# A minibinder for a DUF1307 domain-containing protein

The binder covers a mixed surface on this *Erysipelothrix larvae* protein: helices rich in aromatic and aliphatic side chains, neighbouring strands bearing charged ones, and the surrounding loops. All structures and binding effects described here are computed, not measured.

Target: MLLLLLIITGCAQSNPSTDATGFLCEKQDYGLVEVRELILDSDGTIKKLISTSRIEFDASQSADVTIEDYQMFLAQLYESLVSQDDGINYSSQIIENIIEVIMTFDMVQISDSTLVWLGLPIENTQNRIIVEQYIDNLESNGYQCKTTTATLG

Starting binder, 94 residues: MFDKLLSLLVRLLKLLAAYFKEELEEKKEKEEDEEEIEEIKDAAEVAADLLEKVLNKNGGVNVFDIISEIVRFISKYKNPKFIKFFFEAIKELQ

Modelled complex:
Amino acid sequence: MLLLLLIITGCAQSNPSTDATGFLCEKQDYGLVEVRELILDSDGTIKKLISTSRIEFDASQSADVTIEDYQMFLAQLYESLVSQDDGINYSSQIIENIIEVIMTFDMVQISDSTLVWLGLPIENTQNRIIVEQYIDNLESNGYQCKTTTATLG
Amino acid sequence: MFDKLLSLLVRLLKLLAAYFKEELEEKKEKEEDEEEIEEIKDAAEVAADLLEKVLNKNGGVNVFDIISEIVRFISKYKNPKFIKFFFEAIKELQ
């Protein structure tokens, strides 16, 4: 009885496989759209995270609360983060019935201890593994992620 | 630094948890709509879980994710009584 199975080797191509400069992850739930964009250096170093939230406000169901009241509450939460590190920035605007919130994290400037507390990836000698783990975590939480080649000047 | 943010989150989440717990008891006593009871029960569980995460010093605190979950939670539960109560609580927190 001769049983010789071909071992399928998962030989990757000899080229480095990525020309991606980042990831774009999106989650939509209950009138909230959350987008996280992770921007990398050519060596996989984490440079920047941009978080954009588009929050639908329904005035017919909001009693005596205005969209500006809700925007002020969101500012109270998010600007508390801005005060923790100069690398964190916040802005918001109202477009019709949507509040758009943008948080920008300079991942090189923000201290490692602050990044850990925020739940954001930190730089180390295995940045590719750290990025992949962060993306896997986002996907396990319902984000849909794709690679990007976008560059910001 | 983070003390003010954590204090705000704890106060907000305690108010939310107490609100949903009280609302759940009222709805059960009146034997109201089972779908509404389940929705309020789910909201109470989410609020309590978030509060535990903020208070738990031994499990890492992912503050940015917790803020995102609070915003998602508010966007999800659109009951008019909750909306009125929630934003009155916000005014008290200033």

Mutations are always in the binder. Each mutant is built on and compared with the baseline, the best design so far.

## Tryptophan in place of Phe64, proline in place of Lys78

Phe64 nestles among target Arg36, Ser51, Leu81, Phe105 and Leu118, while Lys78 grazes target Gln61. Predicted affinity falls. Proline gains contacts around target Ser62, but tryptophan loses target Leu81 and Leu118, including a backbone hydrogen bond to the latter. Either mutation could be responsible.

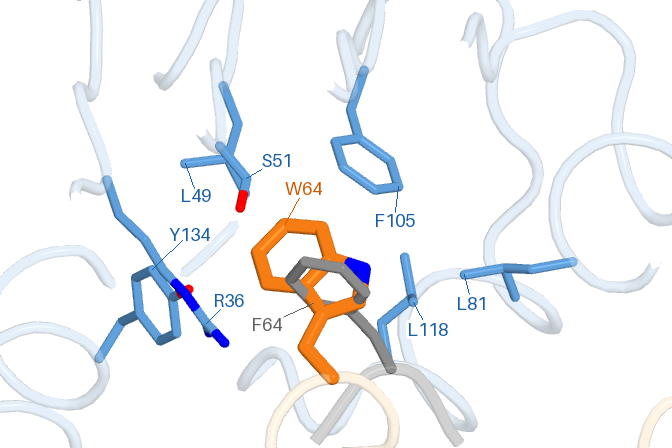
Position 64 near target Arg36 and Phe105, with the old phenylalanine gray, the new tryptophan orange and target residues blue. Throughout, dashed lines are the polar contacts of just the one model drawn; only those that persist from model to model count as bonds in the text.

## Leucine in place of Phe87

Phe87 rests against target Val65 and Tyr70. The mutation is predicted to be harmless. Leucine meets target Met72 and Phe73 instead, perhaps exchanging one hydrophobic contact for a comparable one.

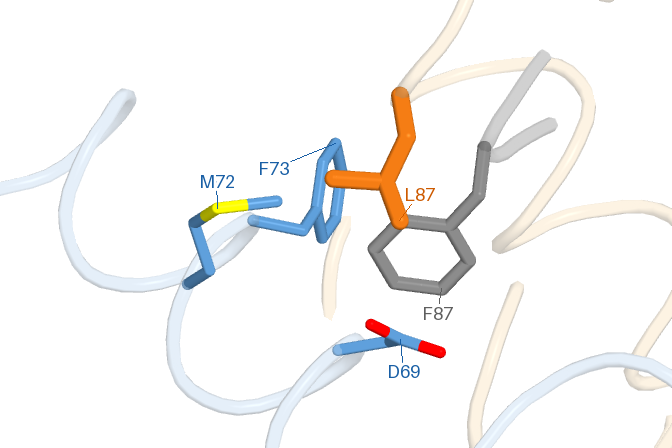
Leucine in place of Phe87, near target Met72 and Phe73.

## Tryptophan in place of Phe64

This time the ring between target Arg36 and Phe105 is the only mutation. Predicted binding is unchanged. Tryptophan reaches target Leu49, but its backbone bond to target Leu118 and binder Asp65's salt bridge disappear, so gains and losses may cancel. The earlier decline therefore likely involves the proline.

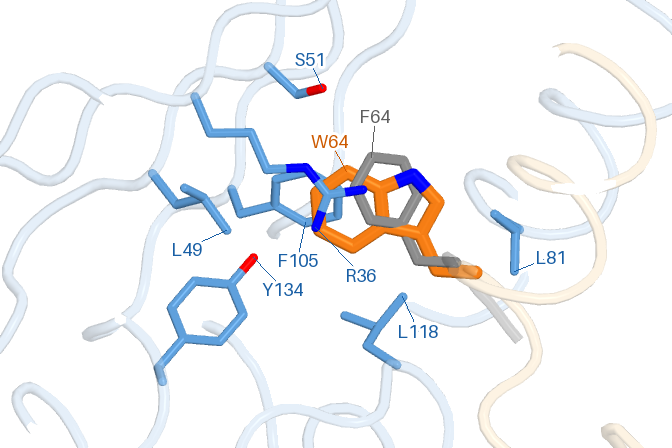
Tryptophan in place of Phe64, near target Leu49 and Phe105.

## Leucine in place of Asn62, serine in place of Phe87

Asn62 touches target Gly119, and Phe87 covers target Val65 and Tyr70. Predicted affinity holds steady. The binder shifts: leucine meets target Leu120 and Tyr134, and serine hydrogen-bonds to the backbone of target Ala63. These contacts may offset the packing that the first helix loses on target Trp117.

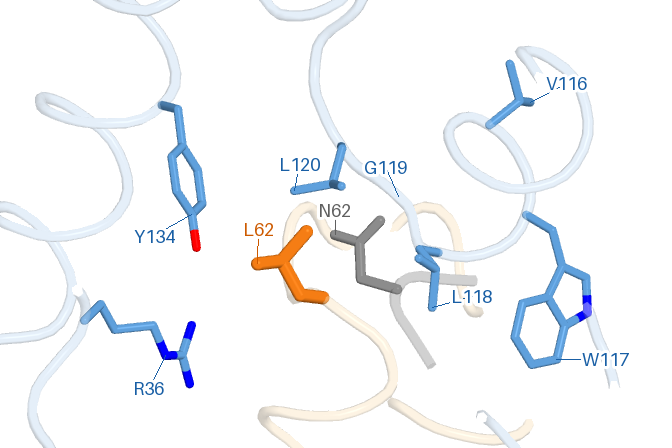
Leucine in place of Asn62, near target Leu120 and Tyr134.

## Isoleucine in place of Ser68, leucine in place of Ile83

Ser68 only brushes target Glu34 and Arg36, as Ile83 does target Ser62. Predicted binding is improved, and this mutant becomes the baseline. Ile68 lies against target Glu34, Leu83 against target Ser62, and binder Val63 gains a backbone hydrogen bond to target Leu118. Closer packing is a plausible cause, though neither mutation is tested alone.

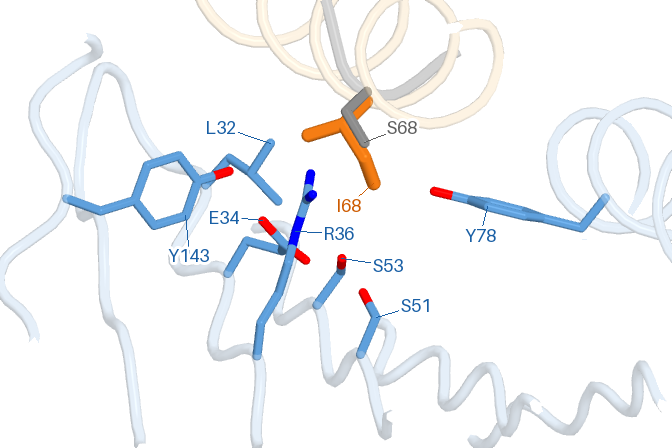
Isoleucine in place of Ser68, near target Glu34 and Tyr78.

## Tyrosine in place of Phe64, glutamine in place of Ile67

Phe64 contacts target Leu81 and Phe105; Ile67, on the same helix, contacts target Leu77, Tyr78 and Leu81. The pair is expected to hurt. Tyrosine adds a hydrogen bond to target Ser51, while glutamine loses target Tyr78. Burying polar groups in this oily patch may cost more than the bond returns.

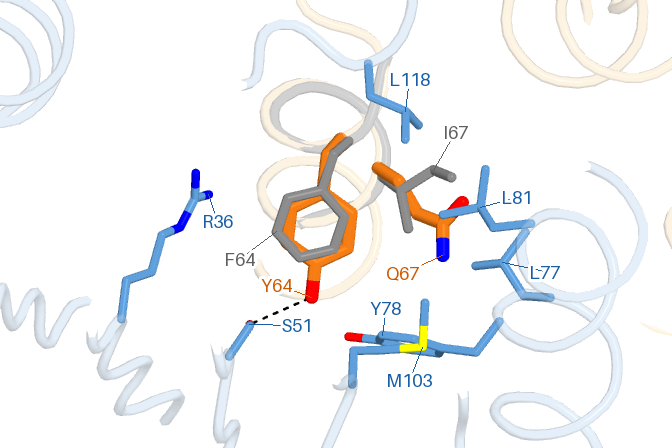
Tyrosine and glutamine in place of Phe64 and Ile67, near target Ser51, Tyr78 and Leu81.

## Valine in place of Gly60, tryptophan in place of Phe64

Loop residue Gly60 has no lasting target contact, whereas Phe64 bonds to target Leu118 through its backbone. Predicted binding is weaker. Valine reaches target Val116, but binder Val63 and position 64 both lose their backbone bonds to target Leu118. Since tryptophan alone is tolerated on the earlier baseline, the loop may need glycine's flexibility.

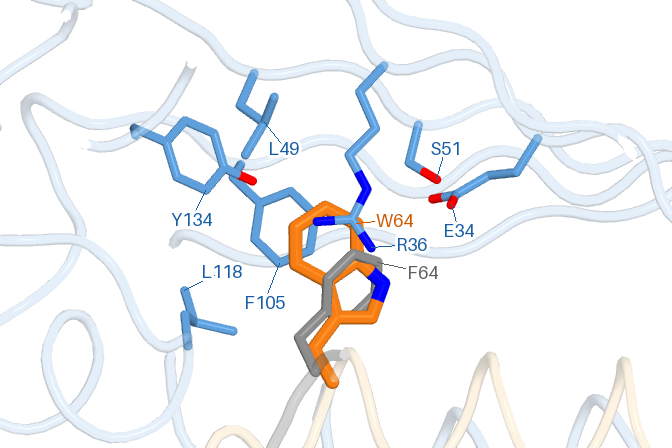
Tryptophan in place of Phe64, near target Phe105 and Leu118.

## Aspartate in place of Phe64, tyrosine in place of Phe86

Phe64 occupies the pocket beside target Phe105, and Phe86 leans on target Phe73. Together the mutations are predicted to be harmful. Both new side chains only skim those partners. Aspartate is small, charged and costly to bury, making it the likelier cause.

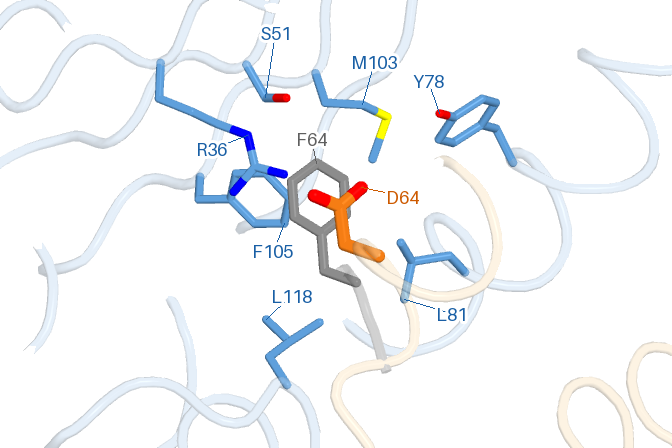
Aspartate in place of Phe64, near target Leu81 and Phe105.

## Leucine in place of Ile74, lysine in place of Phe86

Both original residues touch target Phe73, and Ile74 also reaches target Tyr70. Predicted affinity stays about level. Leucine keeps target Phe73, while lysine makes little contact. A new salt bridge from binder Lys78 to target Glu56 may compensate.

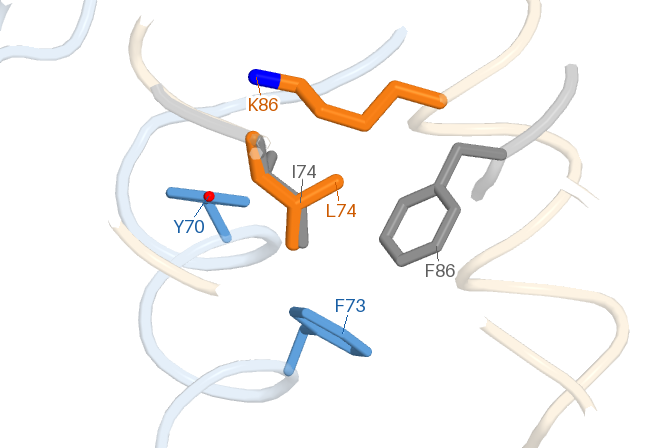
Leucine and lysine in place of Ile74 and Phe86, near target Tyr70 and Phe73.

## Isoleucine in place of Leu9, valine in place of Ile68

Leu9 grazes target Leu77, and Ile68 sits against target Glu34. Predicted binding is reduced. Ile9 makes no stable contact, Val68 keeps target Glu34, and binder Phe87 leaves target Val65 and Tyr70. These changes do not clearly explain the decline.

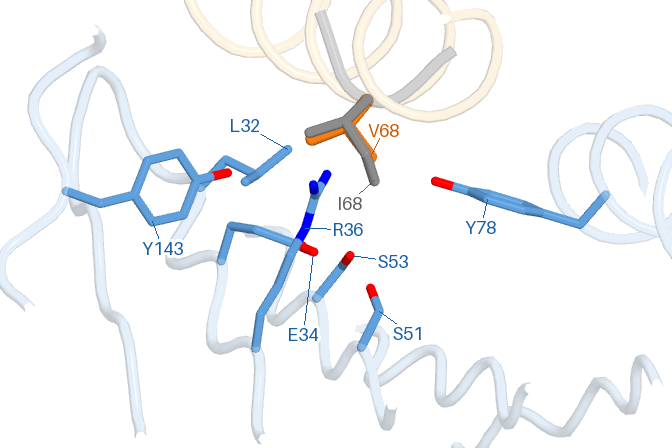
Valine in place of Ile68, near target Glu34.

## Tryptophan in place of Lys76, methionine in place of Phe87

Lys76 lies along target Tyr30; Phe87 now spans target Val65, Asp69, Tyr70 and Phe73. For this mutant, predicted affinity falls. Tryptophan keeps target Tyr30, and methionine loses only target Tyr70. Earlier mutants tolerate other residues at 87, which casts some suspicion on the bulky tryptophan.

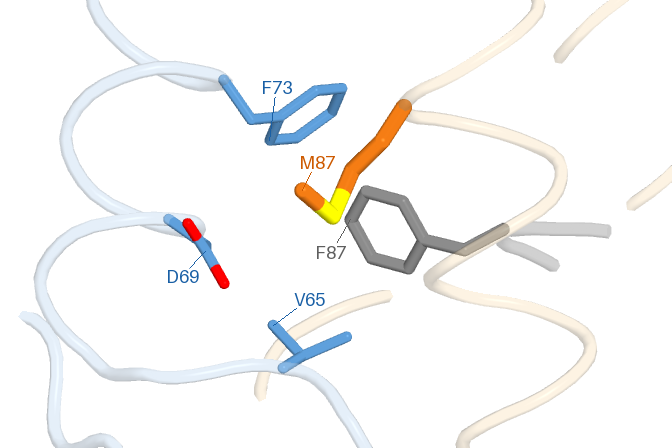
Methionine in place of Phe87, near target Val65, Asp69 and Phe73.

## Isoleucine in place of Leu5

Leu5, in the first helix, contacts target Leu81 and Trp117. Predicted binding is essentially the same. Isoleucine trades target Trp117 for Ser80 and Gln84, apparently an even exchange.

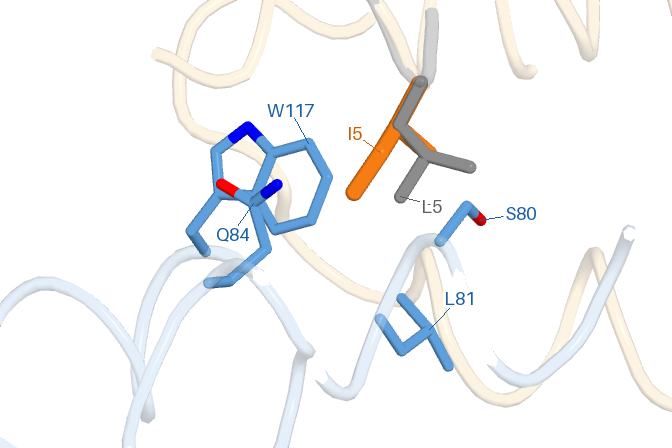
Isoleucine in place of Leu5, near target Ser80, Leu81 and Gln84.

## Asparagine in place of Met1, tryptophan in place of Ser75

Met1 lightly touches target Gln84, and Ser75 sits just short of target Tyr30, Leu32, Ile55 and Tyr70. The combination is expected to hurt. Asparagine remains peripheral. Tryptophan packs widely, including on target Ile55, Phe57 and Tyr70, but binder Val63 loses its backbone bond to target Leu118. The large ring may disturb the binder's seating.

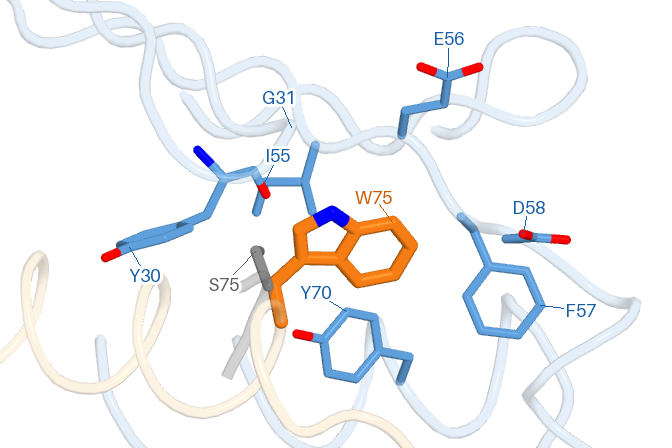
Tryptophan in place of Ser75, near target Ile55, Phe57 and Tyr70.

## Arginine in place of Lys84

Lys84 makes glancing contact with target Asp64 and Val65. Predicted binding is weaker. Arginine forms a salt bridge with target Asp64, but binder Val63 again loses its bond to target Leu118. A charge pair at the edge may be worth less than that backbone bond.

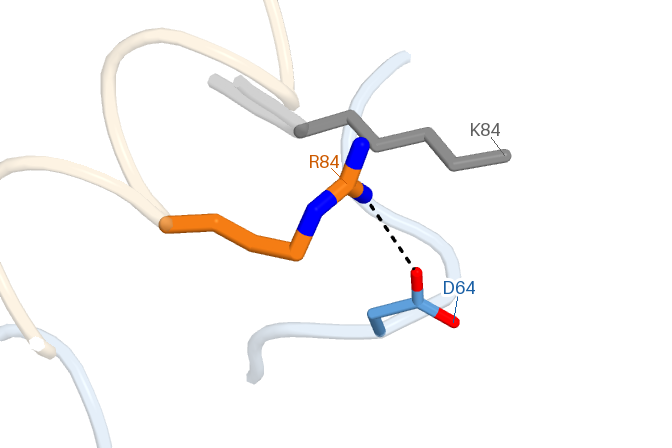
Arginine in place of Lys84, near target Asp64.

## Glutamine in place of Ser75

Ser75 barely reaches target Tyr30, Leu32, Ile55 and Tyr70. Predicted affinity rises, and this mutant becomes the baseline. Glutamine packs against target Tyr30, Ile55 and Tyr70, and hydrogen-bonds to target Tyr70 and the backbones of target Tyr30 and Glu56. Its amide seems to satisfy polar groups that serine is too short to reach and tryptophan only covers.

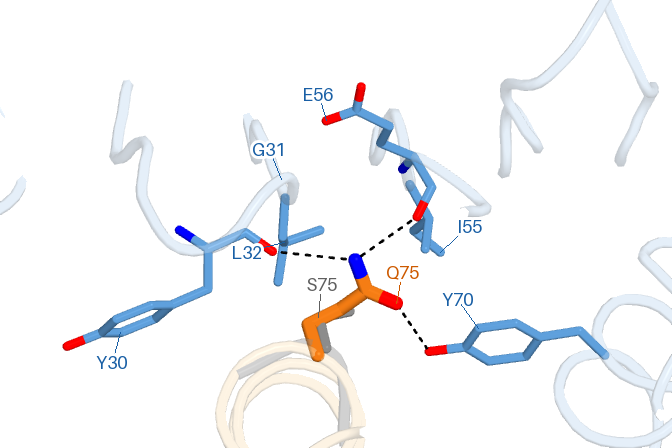
Glutamine in place of Ser75, near target Tyr30, Glu56 and Tyr70.

## The best design

The best design carries isoleucine in place of Ser68, glutamine in place of Ser75 and leucine in place of Ile83. Its predicted binding is far stronger than the starting binder's, and its interface is modelled with confidence.

Final binder: MFDKLLSLLVRLLKLLAAYFKEELEEKKEKEEDEEEIEEIKDAAEVAADLLEKVLNKNGGVNVFDIIIEIVRFIQKYKNPKFLKFFFEAIKELQ

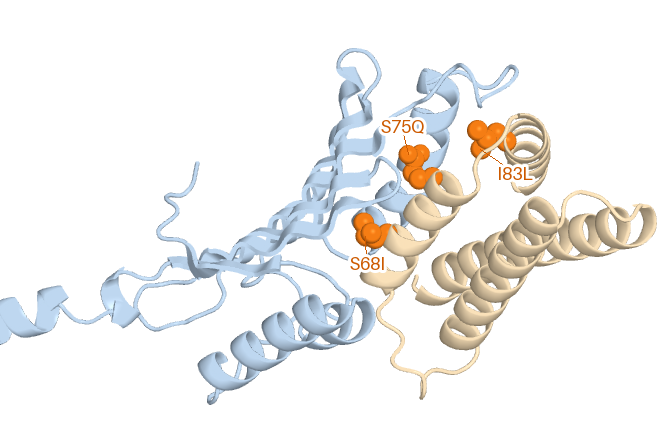
The final complex, with the target pale blue, the binder pale orange and mutated side chains as orange spheres.

## What this target wants

The predictions favor an interface built around the binder's third helix. They suit phenylalanine at 64, beside target Leu81 and Phe105, and aliphatic residues at 67 and 71 against the target helix bearing Leu74 and Tyr78. Binder Val63 and Phe64 supply backbone bonds to target Trp117 and Leu118, while binder Asp65 and Arg72 pair with target Arg36 and Asp29.

Position 75 favors a long, neutral side chain that forms hydrogen bonds, and Ile68 and Leu83 are favored as a pair. Positions 5, 74, 86 and 87 accept some variation.

The predictions argue against polar groups at 64 and 67 and tryptophan at 75 or 76, although these are seen only in double mutants. They also disfavor extra peripheral contacts that come at the expense of the backbone bonds to target Leu118.